Q: An aspartate on one of the target's helices sits beside a short strand and a tryptophan. How does a nanobody fit this site on a GIY-YIG domain-containing protein from a Dehalococcoidia bacterium?

Target: MAKLRDTWLYELKDSNRIVYLGISNDPDDRVIQHRNAGKRFTHANVKSVALTRESAERREKEEIQRYQRQHGGRSPKYNRAKTY

Starting nanobody: QVQLVESGGGSVQAGGSLRLSCAASGSISSFDTVGWFRQAPGKEREGVAALNVRTILMYYANSVKGRFTVSLDNAKNTVYLQMNSLKPEDTALYYCAASSRYPRYELPPDGFDYWGQGTQVTVSA

The predicted pose of the binder on its target:
Amino acid sequence: MAKLRDTWLYELKDSNRIVYLGISNDPDDRVIQHRNAGKRFTHANVKSVALTRESAERREKEEIQRYQRQHGGRSPKYNRAKTY
Amino acid sequence: QVQLVESGGGSVQAGGSLRLSCAASGSISSFDTVGWFRQAPGKEREGVAALNVRTILMYYANSVKGRFTVSLDNAKNTVYLQMNSLKPEDTALYYCAASSRYPRYELPPDGFDYWGQGTQVTVSA
């Protein structure tokens, strides 16, 4: 039984600054949710092809860790309390 | 009847930049997704970049990531494609396209209902 590839890595940006990294099976709907929660950003980018949820979770961790290495160990502004 | 009109094509040397424009005759906010495709001689039409007009969620073909930027100007009812660091393999007829449906972050041509006539981009070595 083939695993479903229905999950995308995406980012929220404020100008050139990454302010959130996450995964979703509907990034557009998740972007709406972020705006409704009062987060500020100018645009968003899809960062991957469709992935299995498991692969997307691995990629999400890797991308947040990469960000942390580049920013003194800090996570993006809105990644302080991630949900799984 | 919505019409899409591309402009901004031309000839440029490798490493150069061009900005394509796509003007819509109707409200661009009535679409779900607007984007750019290209077709080189002897090749299939391929998706280049697109955005969702409400969320401003953008996506790009791997071959253009970091070099091309799609953007929307709602006041001018126009979508842009900024093309930087152009390569000879970017030579193609570039099309603007729009969809009123939700096209899952892939750019299949059959997912787009409205098409412009195309504008030629030629990049010389």

A: All structures and binding effects here are computed, not measured. Numbering runs sequentially along each chain, without an antibody scheme. The nanobody's CDR2 loop pairs backbone to backbone with the target's strand at Ala44 and Val46, CDR3 reaches the target's Trp8, and both loops meet that aspartate, Asp28.

Q: What do T55N and L57F do in CDR2?

A: The mutant underperforms badly in silico, with no reliable placement. Originally, Thr55 hydrogen-bonds to the target's Asp28, and Leu57 nestles between the target's helix and strand. A rigid phenyl ring may fit poorly there.

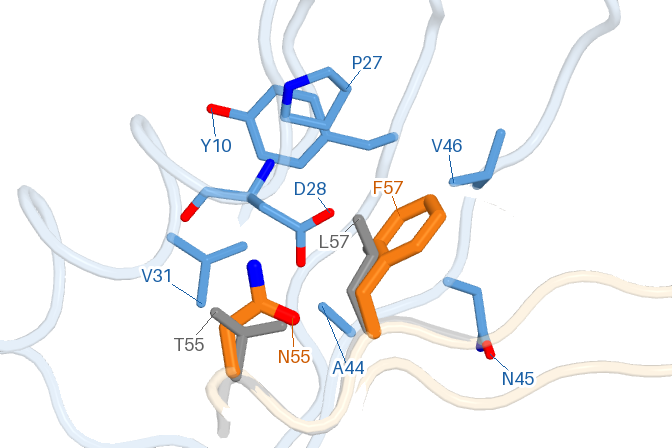
T55N and L57F overlaid on the earlier pose near target Pro27, Asp28 and Val46, with old side chains gray, new ones orange and target residues blue. The close-ups each come from a single predicted structure, whose polar contacts are dashed; the text goes by what most predictions agree on, which may be fewer bonds.

Q: And N52R and T55L, with Y105R in CDR3?

A: The predicted effect is negative. Both arginines form salt bridges with the target's Asp28, but Thr55's hydrogen bond to it disappears, as does Tyr105's contact with the target's Val46. Charge pairing apparently cannot compensate.

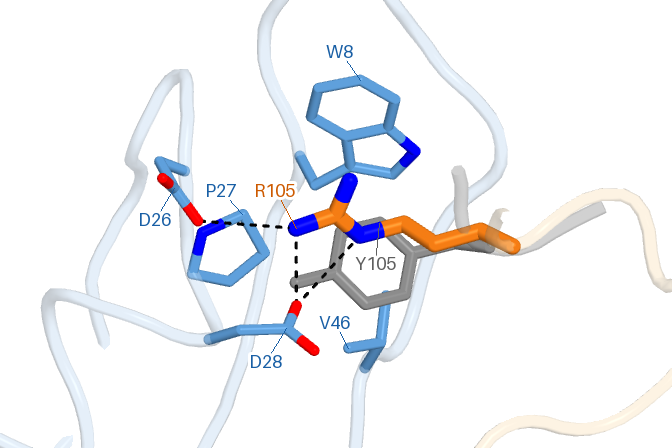
Y105R beside target Trp8, Asp26 and Asp28.

Q: How about M58N with Y105N?

A: The calculation strongly disfavors them and settles on no pose. Met58 pairs with the target's strand, while Tyr105 touches the target's Trp8, Pro27 and Val46 and hydrogen-bonds to Asp28. Asparagine is probably too short to replace that tyrosine.

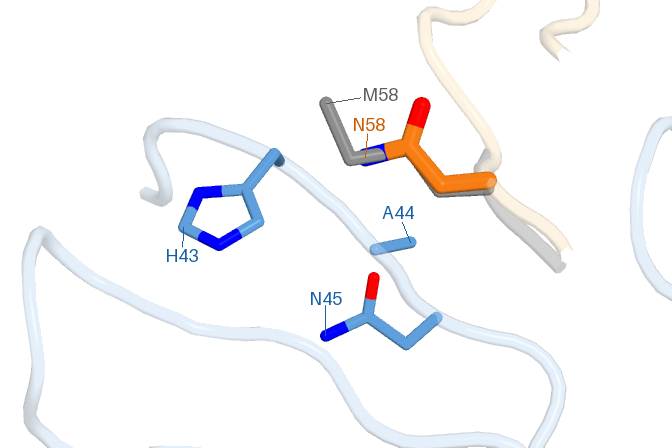
M58N beside target His43, Ala44 and Asn45.

Q: What about T55V, L57V and Y105F?

A: They are predicted to weaken binding. Val55 cannot hydrogen-bond through its side chain, Val57 falls short of the target's Pro27, Asn45 and Val46, and Phe105 makes no lasting contact.

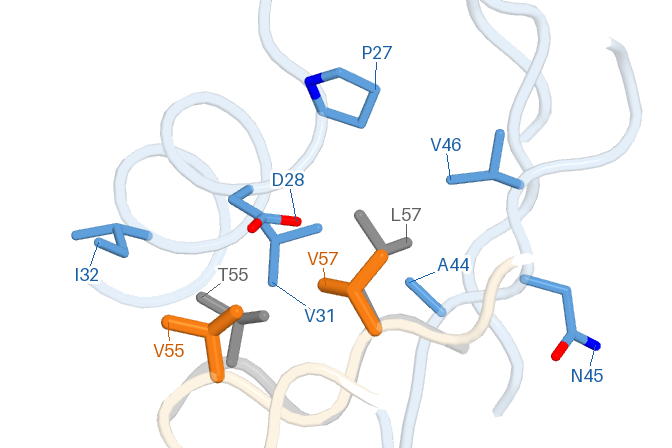
T55V and L57V near target Pro27, Asp28, Ile32 and Val46.

Q: Suppose N52R comes with Y105E?

A: The predicted effect is strongly negative, and the complex is left uncertain. Asn52 and Tyr105 both hydrogen-bond to the target's Asp28, which a glutamate would probably repel.

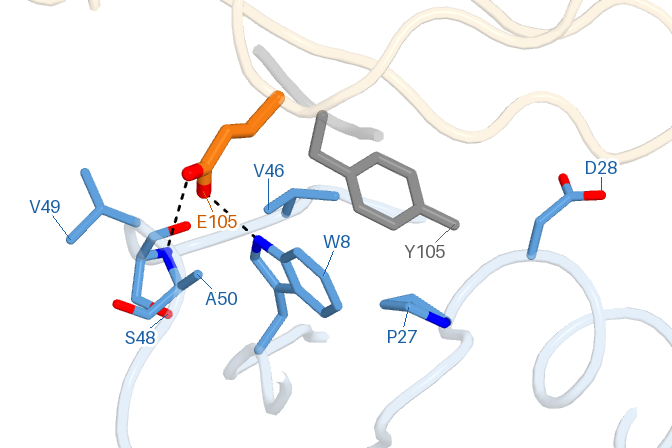
Y105E near target Trp8, Pro27 and Asp28.

Q: What of T55Y and Y59P in CDR2?

A: This mutant is heavily disfavored, with no dependable pose. Tyrosine may crowd the target's helix where Thr55 sits. Proline removes the ring resting against the target's Val46 and could distort the neighboring backbone pairing.

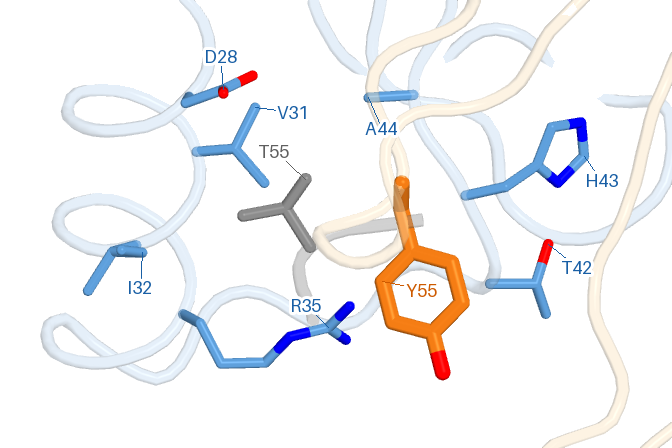
T55Y near target Asp28, Val31, Ile32 and Arg35.

Q: And I56L, L57F and R104K?

A: Binding is predicted to weaken sharply, and no clear arrangement emerges. Ile56 originally touches the target's His43, and Arg104 its Trp8. Those swaps are chemically mild, so phenylalanine in Leu57's niche is again a suspect.

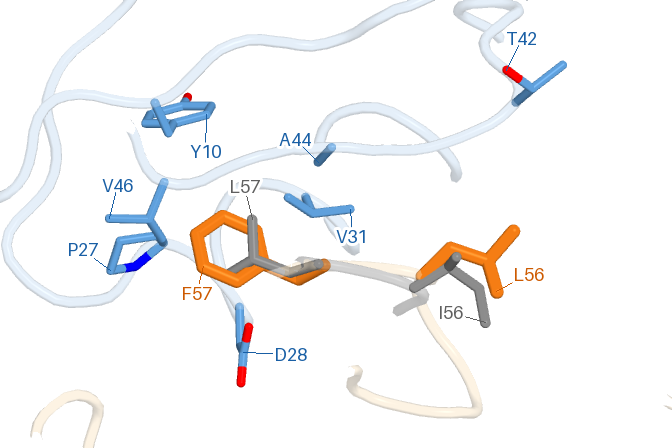
I56L and L57F near target Pro27, Val31, Ala44 and Val46.

Q: What if T55Y is paired with Y59F?

A: It underperforms by a wide margin in silico, without a trustworthy pose. Phenylalanine keeps the ring that meets the target's Val46, which suggests bulk at position 55 is the larger problem.

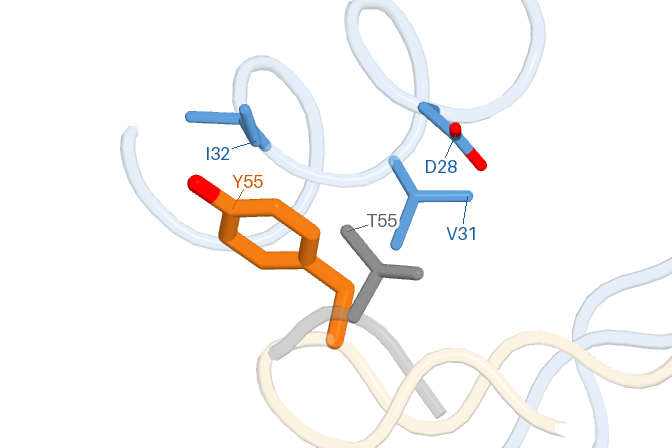
T55Y beside target Asp28, Val31 and Ile32.

Q: How do Y102F and Y105G fare in CDR3?

A: The calculation disfavors them strongly. Phe102 still touches the target's Asp28, but Gly105 only grazes its Trp8, giving up the tyrosine's broad contact and hydrogen bonds. That loss probably outweighs a new salt bridge from Arg104 to the target's Asp26.

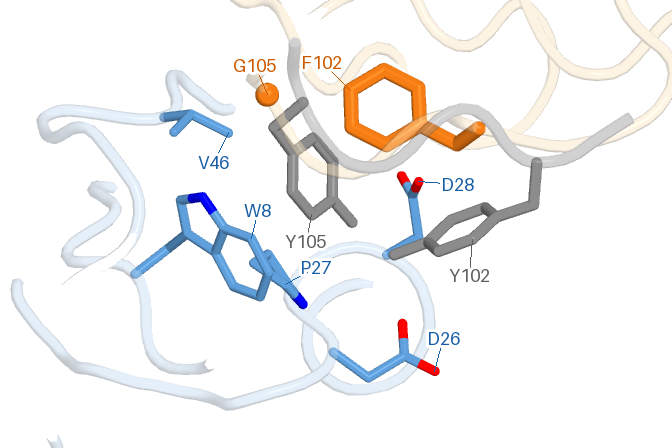
Y102F and Y105G near target Trp8, Asp26 and Asp28.

Q: And N52S with M58S in CDR2?

A: This mutant outperforms the start in silico and becomes the current lead. Ser52 keeps the hydrogen bond to the target's Asp28. Ser58 retains the strand pairing and adds hydrogen bonds to the target's Ala44 and Asn45, although Ile56 loses its strand contacts. Small side chains may sit more comfortably here.

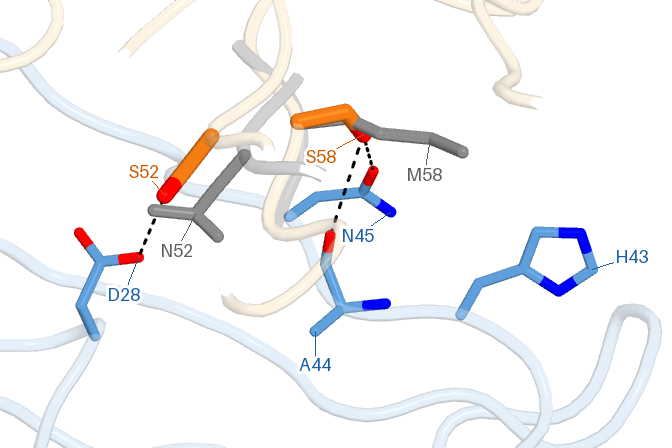
N52S and M58S near target Asp28, Ala44 and Asn45.

Q: From there, what do S52N and Y105F do?

A: The predicted effect is negative. Phe105 keeps the ring contacts with the target's Trp8, Pro27 and Val46, but neither new residue hydrogen-bonds to its Asp28. Ser58's added bonds vanish too. The hydroxyls at 52 and 105 seem useful, though their contributions aren't separated.

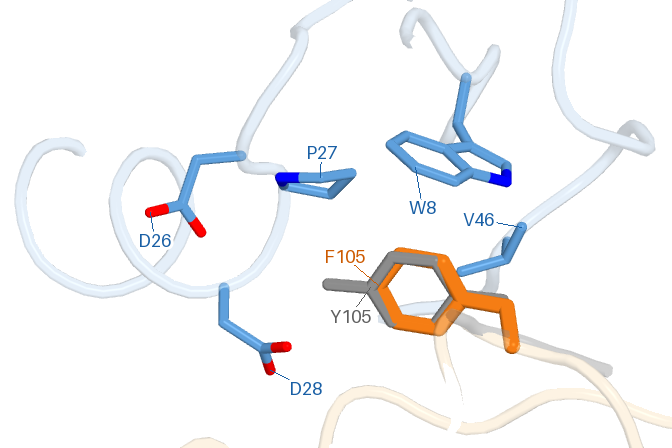
Y105F near target Trp8, Pro27, Asp28 and Val46.

Q: What about R54P and L57V in CDR2?

A: The mutant underperforms the current lead in silico. Arg54 only brushes the target, and proline makes no stable contact. Val57 touches the target's Asp28 and Val31 but leaves its strand, so it seems too short to span the gap.

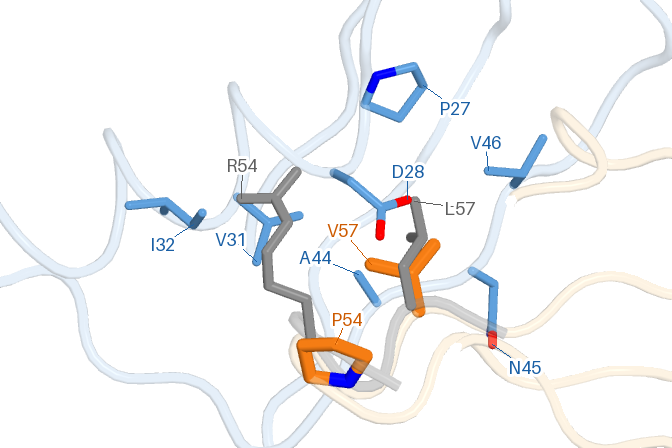
R54P and L57V near target Asp28, Val31, Ile32 and Val46.

Q: And S52Q with L57G?

A: They are predicted to weaken binding greatly, leaving the pose unresolved. Glycine removes the side chain bridging the target's helix and strand, and glutamine may be too long to copy Ser52's bond to the target's Asp28.

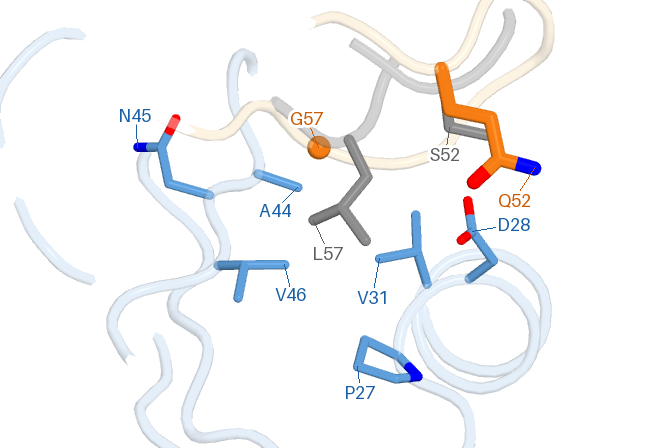
S52Q and L57G overlaid on the earlier pose near target Pro27, Asp28 and Val46.

Q: How do T55A and Y102K compare?

A: The calculation favors them, making this the current lead. Ala55 gives up a hydrogen bond to the target's Asp28 but touches its Val31 and Ile32, and bonds through the backbone to its Arg35. Where tyrosine made glancing contact, Lys102 forms salt bridges with the target's Asp26 and Asp28. Closer fit and complementary charge may both help, even though Ser58 loses its added bonds.

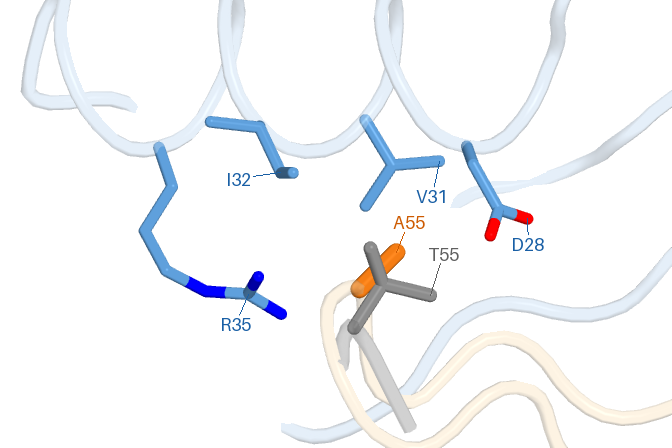
T55A beside target Asp28, Val31, Ile32 and Arg35.

Q: What about I56L and S58A, plus P103N in CDR3?

A: The predicted effect is positive, and all three carry into the current lead. The contacts don't explain why. Leu56 skims the target as isoleucine did, Ala58 keeps the strand pairing, position 103 still makes no steady contact, and Lys102 loses its bridge to the target's Asp26.

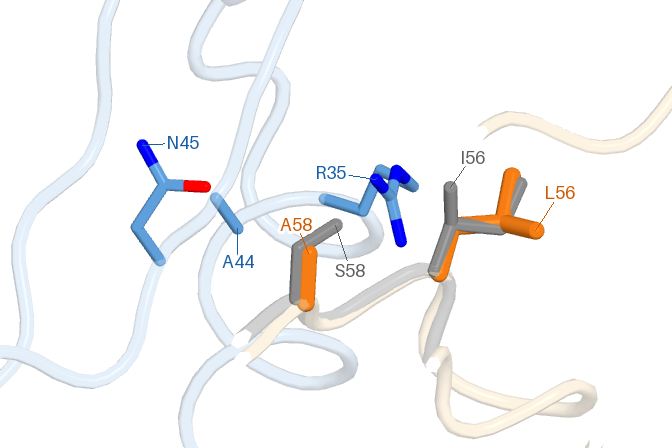
I56L and S58A near target Arg35, Ala44 and Asn45.

Q: And L57D with Y59N?

A: This mutant underperforms severely in silico and has no credible pose. Aspartate would put a negative charge in Leu57's largely nonpolar niche, next to the target's Asp28. Asparagine removes the ring against the target's Val46.

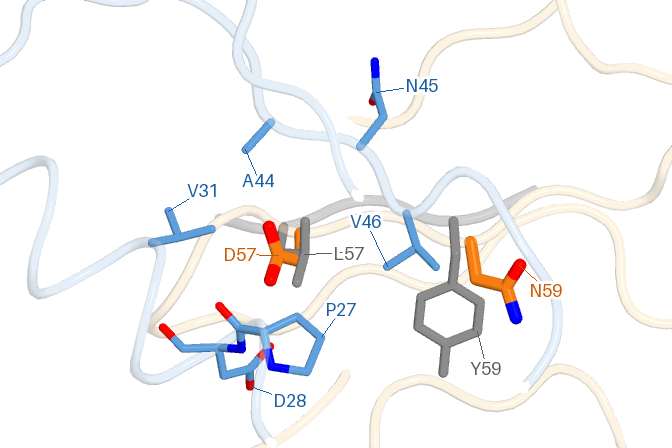
L57D and Y59N overlaid on the earlier pose near target Asp28, Val31 and Val46.

Q: What happens with L56Q and L57F?

A: The calculation strongly disfavors them. Gln56 loses only a faint contact. Phe57 keeps most of leucine's neighbors, but Ala58's strand pairing and Ala55's bond to the target's Arg35 both break, suggesting the ring pushes CDR2 out of place.

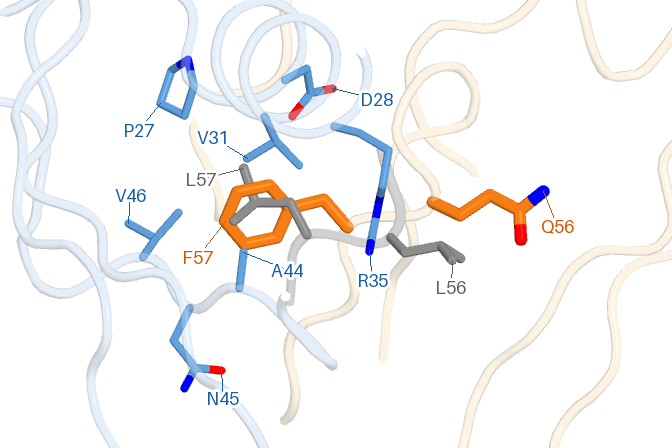
L56Q and L57F near target Pro27, Arg35, Ala44 and Val46.

Q: And R104L with Y105L in CDR3?

A: Binding is predicted to weaken substantially. Leu104 loses arginine's contact with the target's Trp8 and its bond to the Arg5 backbone. Leu105 merely grazes the target's Val46, and Lys102's salt bridge goes too. Nonpolar bulk alone seems insufficient here.

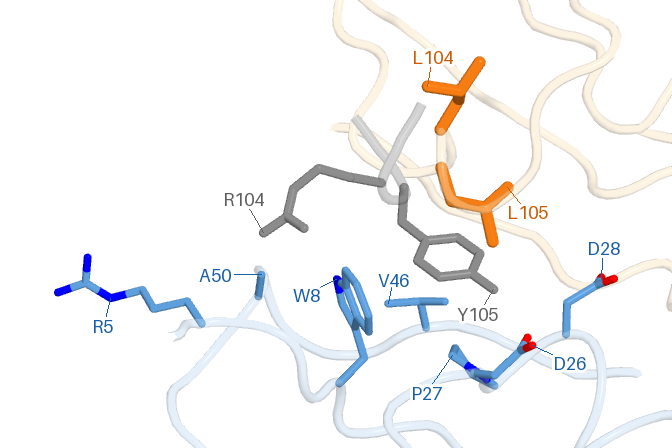
R104L and Y105L near target Arg5, Trp8, Asp28 and Val46.

Q: Which design comes out best overall?

A: The one carrying N52S, T55A, I56L, M58A, Y102K and P103N. It far outperforms the start in silico, with a confidently modelled interface.

Final nanobody: QVQLVESGGGSVQAGGSLRLSCAASGSISSFDTVGWFRQAPGKEREGVAALSVRALLAYYANSVKGRFTVSLDNAKNTVYLQMNSLKPEDTALYYCAASSRKNRYELPPDGFDYWGQGTQVTVSA

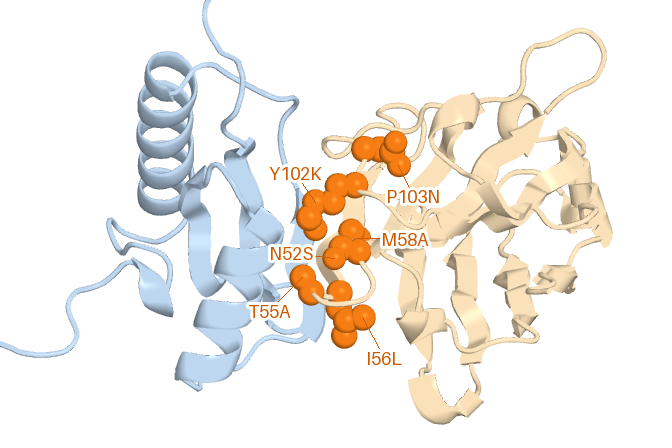
The whole final complex, with the target pale blue, the nanobody pale orange and side chains that differ from the start as orange spheres.

Q: So what does this target want from a binder?

A: The predictions favor hydrogen-bond donors and a positive charge around the target's Asp28, supplied by Ser52, Tyr105 and Lys102. Tyr105 also lays its ring against the target's Trp8, Pro27 and Val46, with Arg104 alongside at Trp8. In CDR2, they favor leucine at 57 to span helix and strand, alanine at 55 against the helix, a small residue at 58 with its backbone paired to the strand, and Tyr59 against the target's Val46.

Every mutant that replaces Leu57 or Tyr105 is disfavored, although swaps always come in groups, so individual effects are inferred. The predictions argue against aromatic rings at 55 or 57, a shorter residue at 57, further acidic side chains facing the target's Asp28, and salt bridges gained at the cost of Tyr105.